Fitting a nanobody to a DUF5666 domain-containing protein

The site on this DUF5666 domain-containing protein from Pseudoteredinibacter is made mostly of strands and loops, with acidic, basic and nonpolar side chains close together. A binder has to cover the greasy parts while giving any polar group it buries a partner to replace lost water. All structures and effects described here are a model's predictions, plausible but untested by experiment.

Target sequence: MNTLRSTFATAVLACAMILPATNASASSVAQKSISELASTSDMIFEGQVVGIRSETIGKKVFTYVTFEVADVVRGKYAQNTVELRYLGGTANGVTMRVGDMKLPSFGERGVYFVEKMAGNTVHPLRGWGQGHFIVKPGSAGDSMYNSLGQAITSISTGKTADTSSPLKINNHTAAGVSMDAGAKQVMDLNSFKDAIRGLK

Starting nanobody: EVQLVESGGGLVQPGGSLRLSCAASGRTSGIRRTGWFRQAPGQEREFVALIHVIIGFTDYSDSAKGRFTISRDNAKNTVYLQMNSLKPEDTGVYFCAAKPLGRSTPAYWGQGTQVTVSS

Here is the predicted structure of the unmutated complex.
């Protein structure tokens, strides 16, 4: 007398919509020297973000950032605006994330090291965050910051990239770019541009 | 050959308000960014606020956020700084500056207008 084991554990597996995860390869964001960034960029320009739009193309989402060009530090570019394409964003109800990609914000002023002017790249800037510098007004005029908002104090030419690490996706610092966490001597924009123009 | 003339400065009590004006004349069609800087005696000139006159983007110093508003009247080629909730530390000479489009072009500066916040 007695005993049915009642053992139905019914796990209803909710069918999660598993969107394809698109992970950026670690090999795409190695540390570079500032001299390498400068020599391998098609264009280096000072600009301001004046437009951002995203769209789907096939199964991918792209974000187009339009800059007003204030100065061309390196390269030849005659137009007053440039549009750069980043992989990722949100369009048509689809969100696509690319790890450790930081897009310039609307209204941001910066100096941008463009790897190639032609499309089909994941990130248009050479070295991703390493080639992305922010310009802010300050007490002594326009001042330079890295993509994380750390103040830049100097540019040095003899430094070599640290290649001992397999990937530094969050490495927003090229070899030869010095920062100070409480910056009292922030490098001004014109001095920064002159230092970049002087690189080989 | 852009001339900038500031006006609207004066003496005001703490908590009061002032509206500064910066009228631009001359070859103004190339100007993209216009802003305000201030300088207290013995201090370096510091950024206060800026407007991009084409797209309307504004930026403020930390000390100005929430209290100051920059705006533009395109018909008059004039940029305004509405300053509310003024504090004694806002005292100084306020300079208008205008930056034209173009590489390495210098900004144009006005002569300044005095703002004094005192009891």
């Amino acid at each position: 007398m007695n005993t049915l084991r009642s053992t139905f554990a019914t796990a209803v597996l909710a069918c999660a919509m598993i969107l394809p995860a698109t992970n950026a390869s670690a090999s795409s964001v190695a540390q570079k020297s500032i001299s390498e960034l400068a020599s391998t960029s098609d264009m280096i320009f000072e600009g301001q973000v004046v437009g951002i739009r995203s769209e789907t193309i096939g199964k991918k989402v792209f974000t187009y950032v339009t800059f007003e060009v204030a100065d061309v530090v390196r390269g030849k570019y005659a137009q007053n605006t440039v549009e750069l394409r980043y992989l990722g964003g949100t369009a048509n109800g689809v969100t696509m994330r690319v790890g450790d990609m930081k897009l310039p914000s609307f209204g941001e002023r910066g100096v941008y090291f463009v790897e190639k002017m032609a499309g089909n790249t994941v990130h248009p800037l050479r070295g991703w965050g390493q080639g992305h510098f922010i310009v802010k007004p300050g007490s002594a005029g326009d001042s330079m910051y890295n993509s994380l908002g750390q103040a830049i104090t100097s540019i040095s030419t003899g430094k070599t990239a640290d290649t001992s690490s397999p990937l530094k996706i969050n490495n927003h610092t090229a070899a030869g770019v010095s920062m100070d966490a409480g910056a009292k001597q922030v490098m001004d924009l014109n001095s920064f541009k002159d230092a970049i123009r002087g690189l080989k | 050959e852009v001339q900038l003339v500031e006006s609207g400065g004066g003496l005001v009590q703490p908590g009061g308000s002032l509206r500064l004006s910066c009228a631009a004349s001359g070859r103004t069609s190339g100007i993209r960014r216009t802003g305000w800087f201030r300088q207290a005696p013995g201090q370096e000139r510091e950024f206060v606020a800026l407007i991009h006159v084409i797209i309307g983007f504004t930026d403020y110093s930390d000390s100005a956020k929430g209290r100051f508003t920059i705006s533009r009247d395109n018909a008059k080629n004039t940029v305004y700084l509405q300053m509310n909730s003024l504090k004694p530390e806002d005292t100084g000479v306020y300079f208008c500056a205008a930056k034209p489009l173009g590489r390495s072009t210098p900004a144009y500066w006005g002569q300044g207008t005095q703002v004094t916040v005192s009891s």

Numbering runs sequentially along each chain and follows no antibody scheme. Every swap is made in the nanobody, on the current lead.

Round 1 makes F57L in CDR2. The starting nanobody has no reliable placement on the target, so Phe57 has no assigned partners. The swap is predicted to impair binding and is dropped. The leucine variant is also unplaced, leaving no contacts to explain the result.

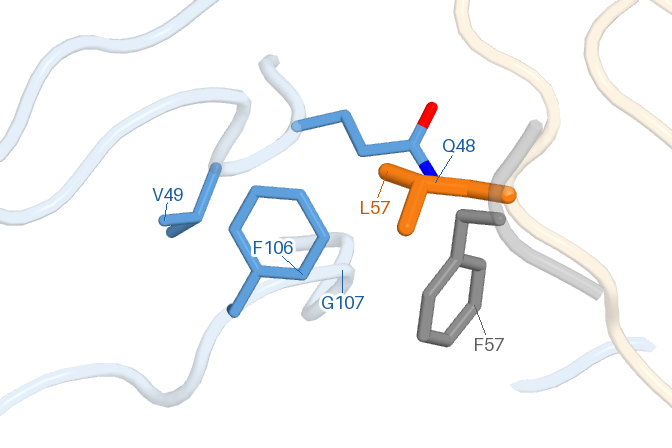
F57L near target Gln48, Phe106 and Gly107, with the old side chain gray, the new one orange and target residues blue. The close-ups each come from a single predicted structure, whose polar contacts are dashed; the text follows the consensus of the predictions, so the two can differ.

Round 2 tries D59Y in CDR2, where Asp59 likewise has no defined contacts. The calculation favors it, and it becomes the current lead. The nanobody now settles into position with Tyr59 against target Pro137. An aromatic face probably suits the nonpolar proline ring better than a carboxylate does.

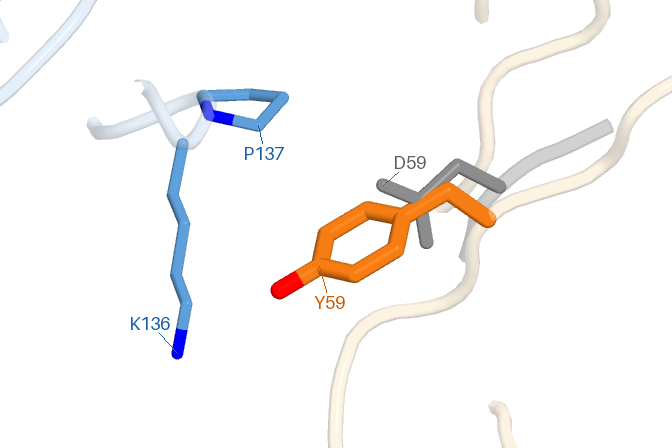
D59Y beside target Lys136 and Pro137.

Round 3 makes T105R in CDR3, where Thr105 has no lasting contact with the target. Predicted binding is essentially unchanged, so threonine stays. Arg105 finds no steady partner either, and a new contact between binder Arg103 and target Val72 brings no evident benefit.

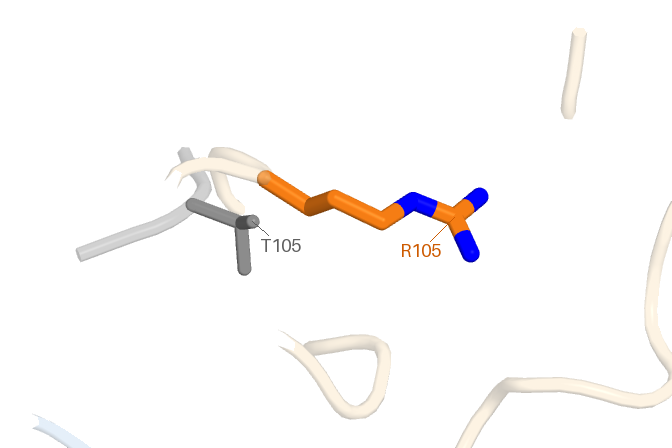
T105R, with the old binder laid onto the new pose and no target residue near enough to draw.

Round 4 combines L50I, I55D and R103K. In CDR2, Leu50 grazes target Pro137 and Ile55 rests on target Val50 and Phe106, while Arg103 in CDR3 brushes target Ala70 and Asp71. The set is strongly disfavored by the calculation and discarded. No dependable placement remains. Putting aspartate against a hydrophobic patch is a likely cost, though the three swaps cannot be separated.

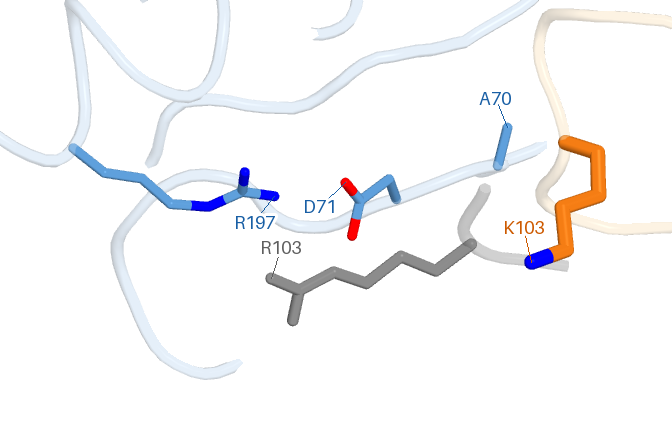
R103K laid onto the earlier pose, near target Ala70, Asp71 and Arg197.

Round 5 tests H52N in CDR2, where His52 hydrogen-bonds to target Glu68. This is predicted to impair binding severely, and histidine stays. The model can no longer place the nanobody with confidence. In this arrangement, the shorter asparagine may be unable to reach the glutamate.

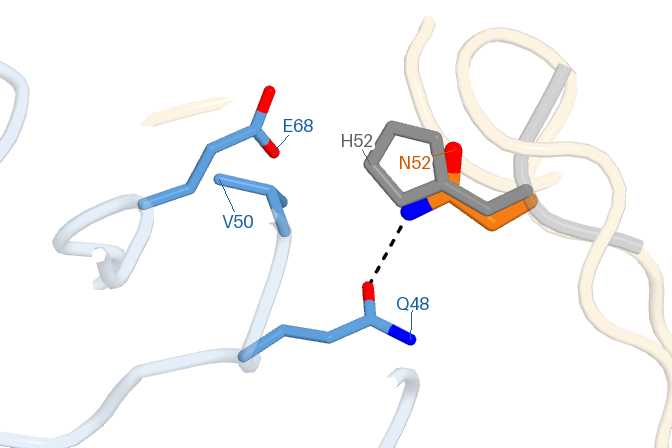
H52N with target Gln48, Val50 and Glu68.

Round 6 replaces the same partner of target Glu68 through H52F. The calculation strongly disfavors it, and the current lead stands. The placement again becomes uncertain. Phenylalanine keeps a ring but lacks hydrogen-bonding atoms, which suggests that ring shape alone is insufficient here.

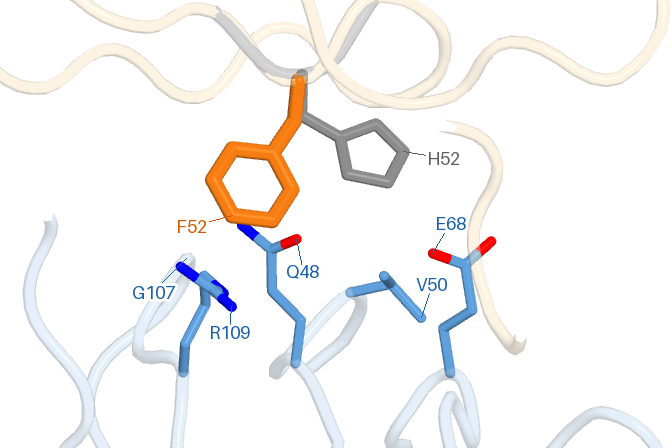
H52F laid onto the earlier pose, among target Gln48, Val50, Glu68 and Arg109.

Round 7 joins H52S, G102Y and R103W. His52 bonds to target Glu68, while in CDR3 Gly102 skims target Ala70 and Arg103 skims target Ala70 and Asp71. Together they are predicted to impair binding, and none is kept. The variant has no settled position, perhaps because serine is too short or because the large rings crowd the loop.

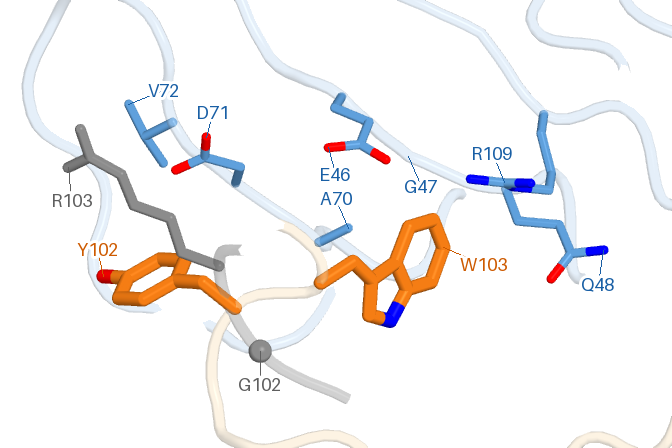
G102Y and R103W near target Gln48, Ala70, Asp71 and Val72.

Round 8 makes I54R in CDR2, where Ile54 has no consistent target partner. The swap is predicted to improve binding and joins the current lead. Arg54 just reaches target Val50 and Glu68. With so light a touch, attraction to the nearby carboxylate seems a likelier reason than packing.

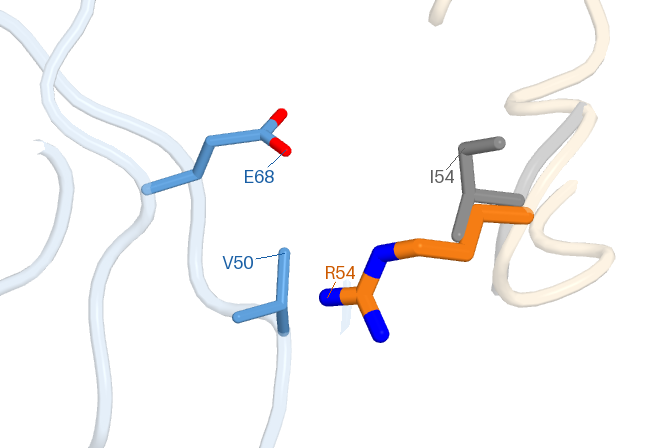
I54R beside target Val50 and Glu68.

Round 9 combines H52N, K99Y and T105R. His52 still bonds to target Glu68, while Lys99 and Thr105 in CDR3 make no steady contact. The calculation strongly favors the combination, and all three swaps carry forward.

The nanobody shifts on the target. Asn52 now hydrogen-bonds to target Gln48 and Arg105 to the backbone of target Ala140, while Tyr99 has no regular partner. Binder Arg33 gains a salt bridge to target Asp142, and framework Phe37 and Phe47 meet target Ser139 and Gly138, respectively. A backbone hydrogen bond between binder Arg103 and target Ala70 is lost. Tried singly before Arg54 was present, H52N was strongly disfavored and T105R was neutral. The gain therefore probably reflects the new arrangement as a whole, and no single swap can take the credit.

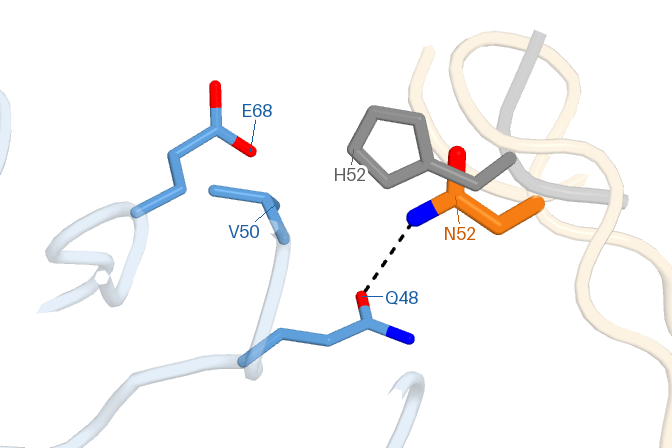
H52N among target Gln48, Val50 and Glu68.

Round 10 makes Y59A, removing a ring that lies against target Lys136 and Pro137. The swap is disfavored by the calculation, so tyrosine remains. Ala59 still meets the proline but loses the lysine, suggesting that the ring's value lies in covering both.

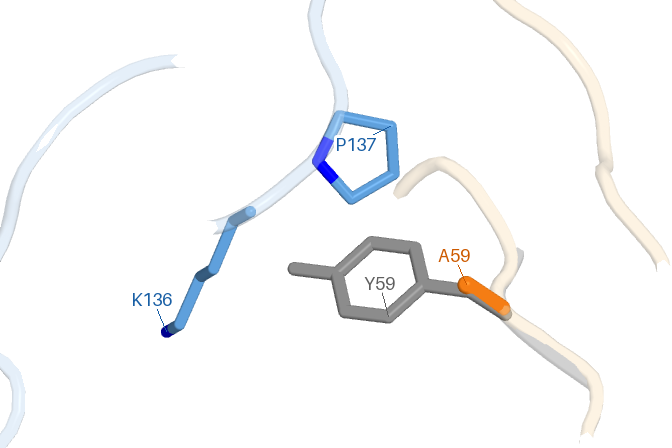
Y59A beside target Lys136 and Pro137.

Round 11 tries R105M, at the arginine that hydrogen-bonds to the backbone of target Ala140. The calculation is indifferent, and arginine is retained. Met105 only brushes target Ala140 and Gly141, so the hydrogen bond appears to add little.

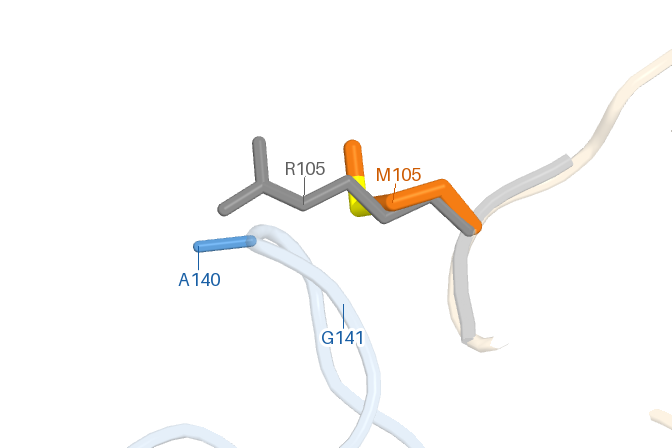
R105M next to target Ala140 and Gly141.

Round 12 makes R33D in CDR1. Arg33 forms a salt bridge with target Asp142 and lies against target Arg109 despite their like charges. Reversing the charge is predicted to impair binding greatly, and the swap is dropped. Asp33 hardly reaches target Arg109, and the bridge is gone. Binder Arg32 also loses its packing and salt bridge with target Glu68 and comes close to target Arg109. These changes probably outweigh a new bridge from binder Arg105 to target Asp188.

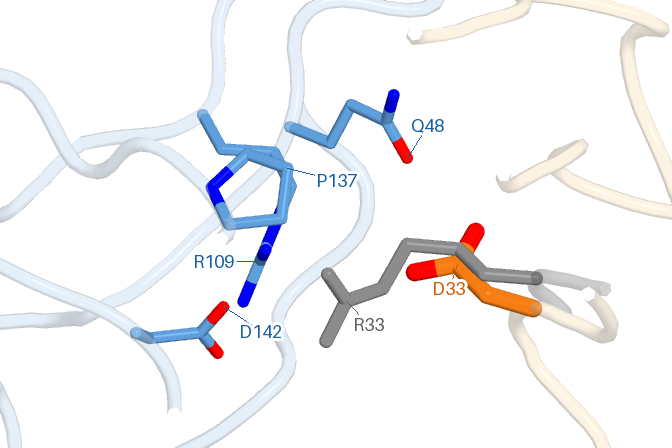
R33D among target Gln48, Arg109, Pro137 and Asp142.

Round 13 tests R33K, at the same arginine touching target Arg109 and Asp142. It is strongly disfavored by the calculation, and arginine stays. Lys33 keeps the salt bridge and remains near target Arg109, but no longer packs against it. The nanobody shifts, separating its Arg32 from target Glu68 and its Phe47 from target Gly138. Binder Phe37, Arg45 and Phe57 gain contacts with target Gly138, Ser139 and Val50, respectively. Positive charge alone seems insufficient, possibly because arginine's flat guanidinium can stack on another arginine as lysine's amine cannot.

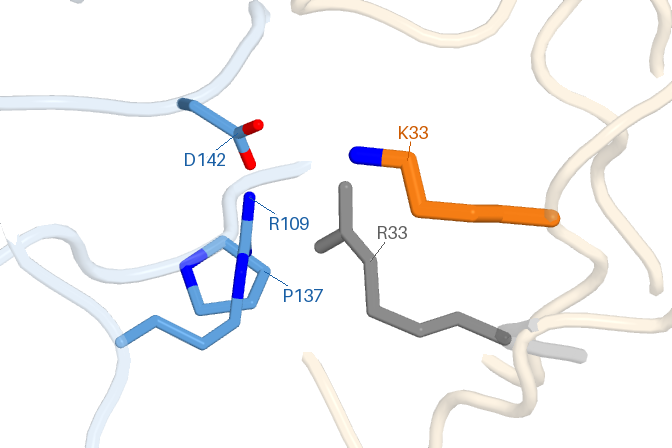
R33K with target Arg109, Pro137 and Asp142.

Round 14 groups R33K, L101F and S104R. Arg33 touches target Arg109 and Asp142, and Leu101 in CDR3 rests on target Glu68 and Ala70. Ser104 sits against target Asp142 and Leu189, pairs its backbone with that of the aspartate, and hydrogen-bonds to target Asn190. The trio is predicted to impair binding sharply and is set aside. No trustworthy placement survives. R33K was already very costly alone, so any harm from the two bulkier residues remains uncertain.

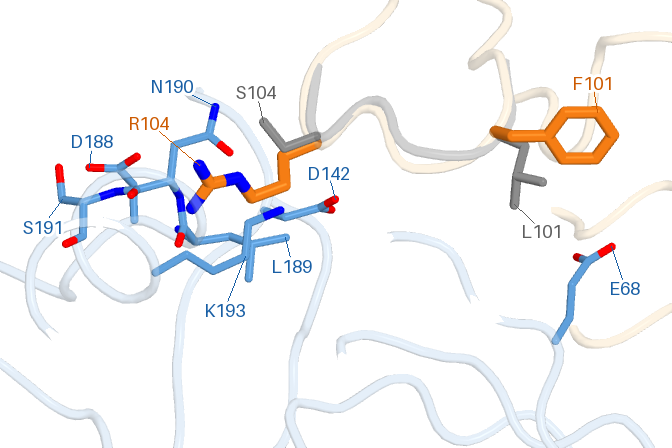
L101F and S104R laid onto the earlier pose, near target Glu68, Asp142, Leu189 and Asn190.

Round 15 makes I55M, where Ile55 nestles against target Gln48, Val50 and Phe106. The calculation disfavors it, and isoleucine stays. Met55 keeps only the valine contact, although binder Phe57 picks up target Gln48 and Val50. Binder Arg32 and Leu101 lose packing on target Glu68, as does binder Arg33 on target Arg109. The branched isoleucine probably fills this patch better than a flexible, unbranched chain.

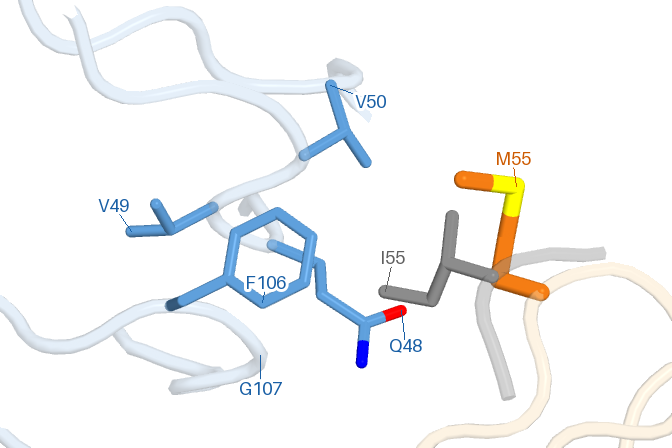
I55M among target Gln48, Val50 and Phe106.

Round 16 tries S104A, at the serine that contacts target Asp142, Leu189 and Asn190. Predicted binding stays about level, and the current lead is kept. Ala104 loses the hydrogen bond to the asparagine but preserves the backbone pairing and the packing, so the hydroxyl looks dispensable.

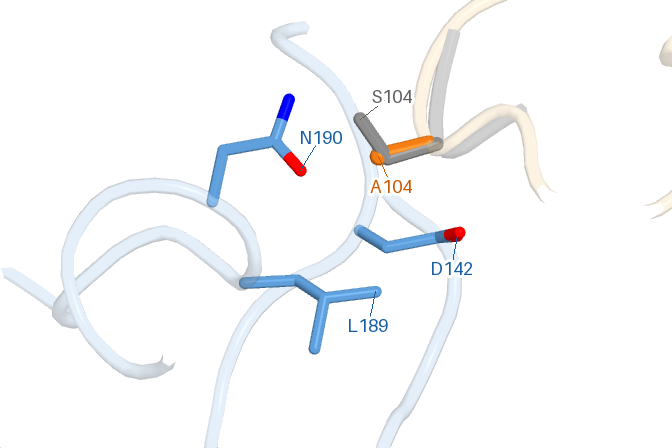
S104A beside target Asp142, Leu189 and Asn190.

The best design is the one from round 9, carrying H52N, I54R, D59Y, K99Y and T105R. The calculation favors it far above the start and places its interface with confidence.

Final nanobody: EVQLVESGGGLVQPGGSLRLSCAASGRTSGIRRTGWFRQAPGQEREFVALINVRIGFTYYSDSAKGRFTISRDNAKNTVYLQMNSLKPEDTGVYFCAAYPLGRSRPAYWGQGTQVTVSS

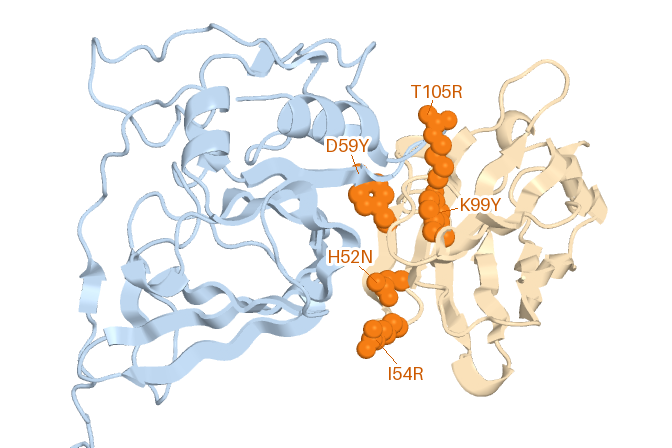
The whole final complex, with the target pale blue, the binder pale orange and side chains that differ from the start as orange spheres.

The predictions favor a binder that covers two nonpolar patches and pairs with the acids nearby. On one patch, branched Ile55 meets target Val50 and Phe106, with binder Phe57 alongside on target Phe106 and Gly107. On the other, aromatic Tyr59 spans target Lys136 and Pro137, while binder Leu50, Phe47 and Phe37 continue the cover from that proline to target Ser139. Binder position 33 calls for arginine, which both bridges to target Asp142 and packs against target Arg109. Binder Arg32 and Arg54 form salt bridges with target Glu68, against which binder Leu101 also rests. Binder Asn52 offers an amide to target Gln48, though it is favored only in company with other swaps.

Binder position 104 makes its backbone bond with either serine or alanine, and position 105 accepts methionine as readily as arginine. The predictions argue against aspartate or lysine at binder position 33, methionine at 55, and alanine or aspartate at 59. Negative charge at 55 and extra bulk at 101 to 104 also deserve caution, although those changes appear only in combinations.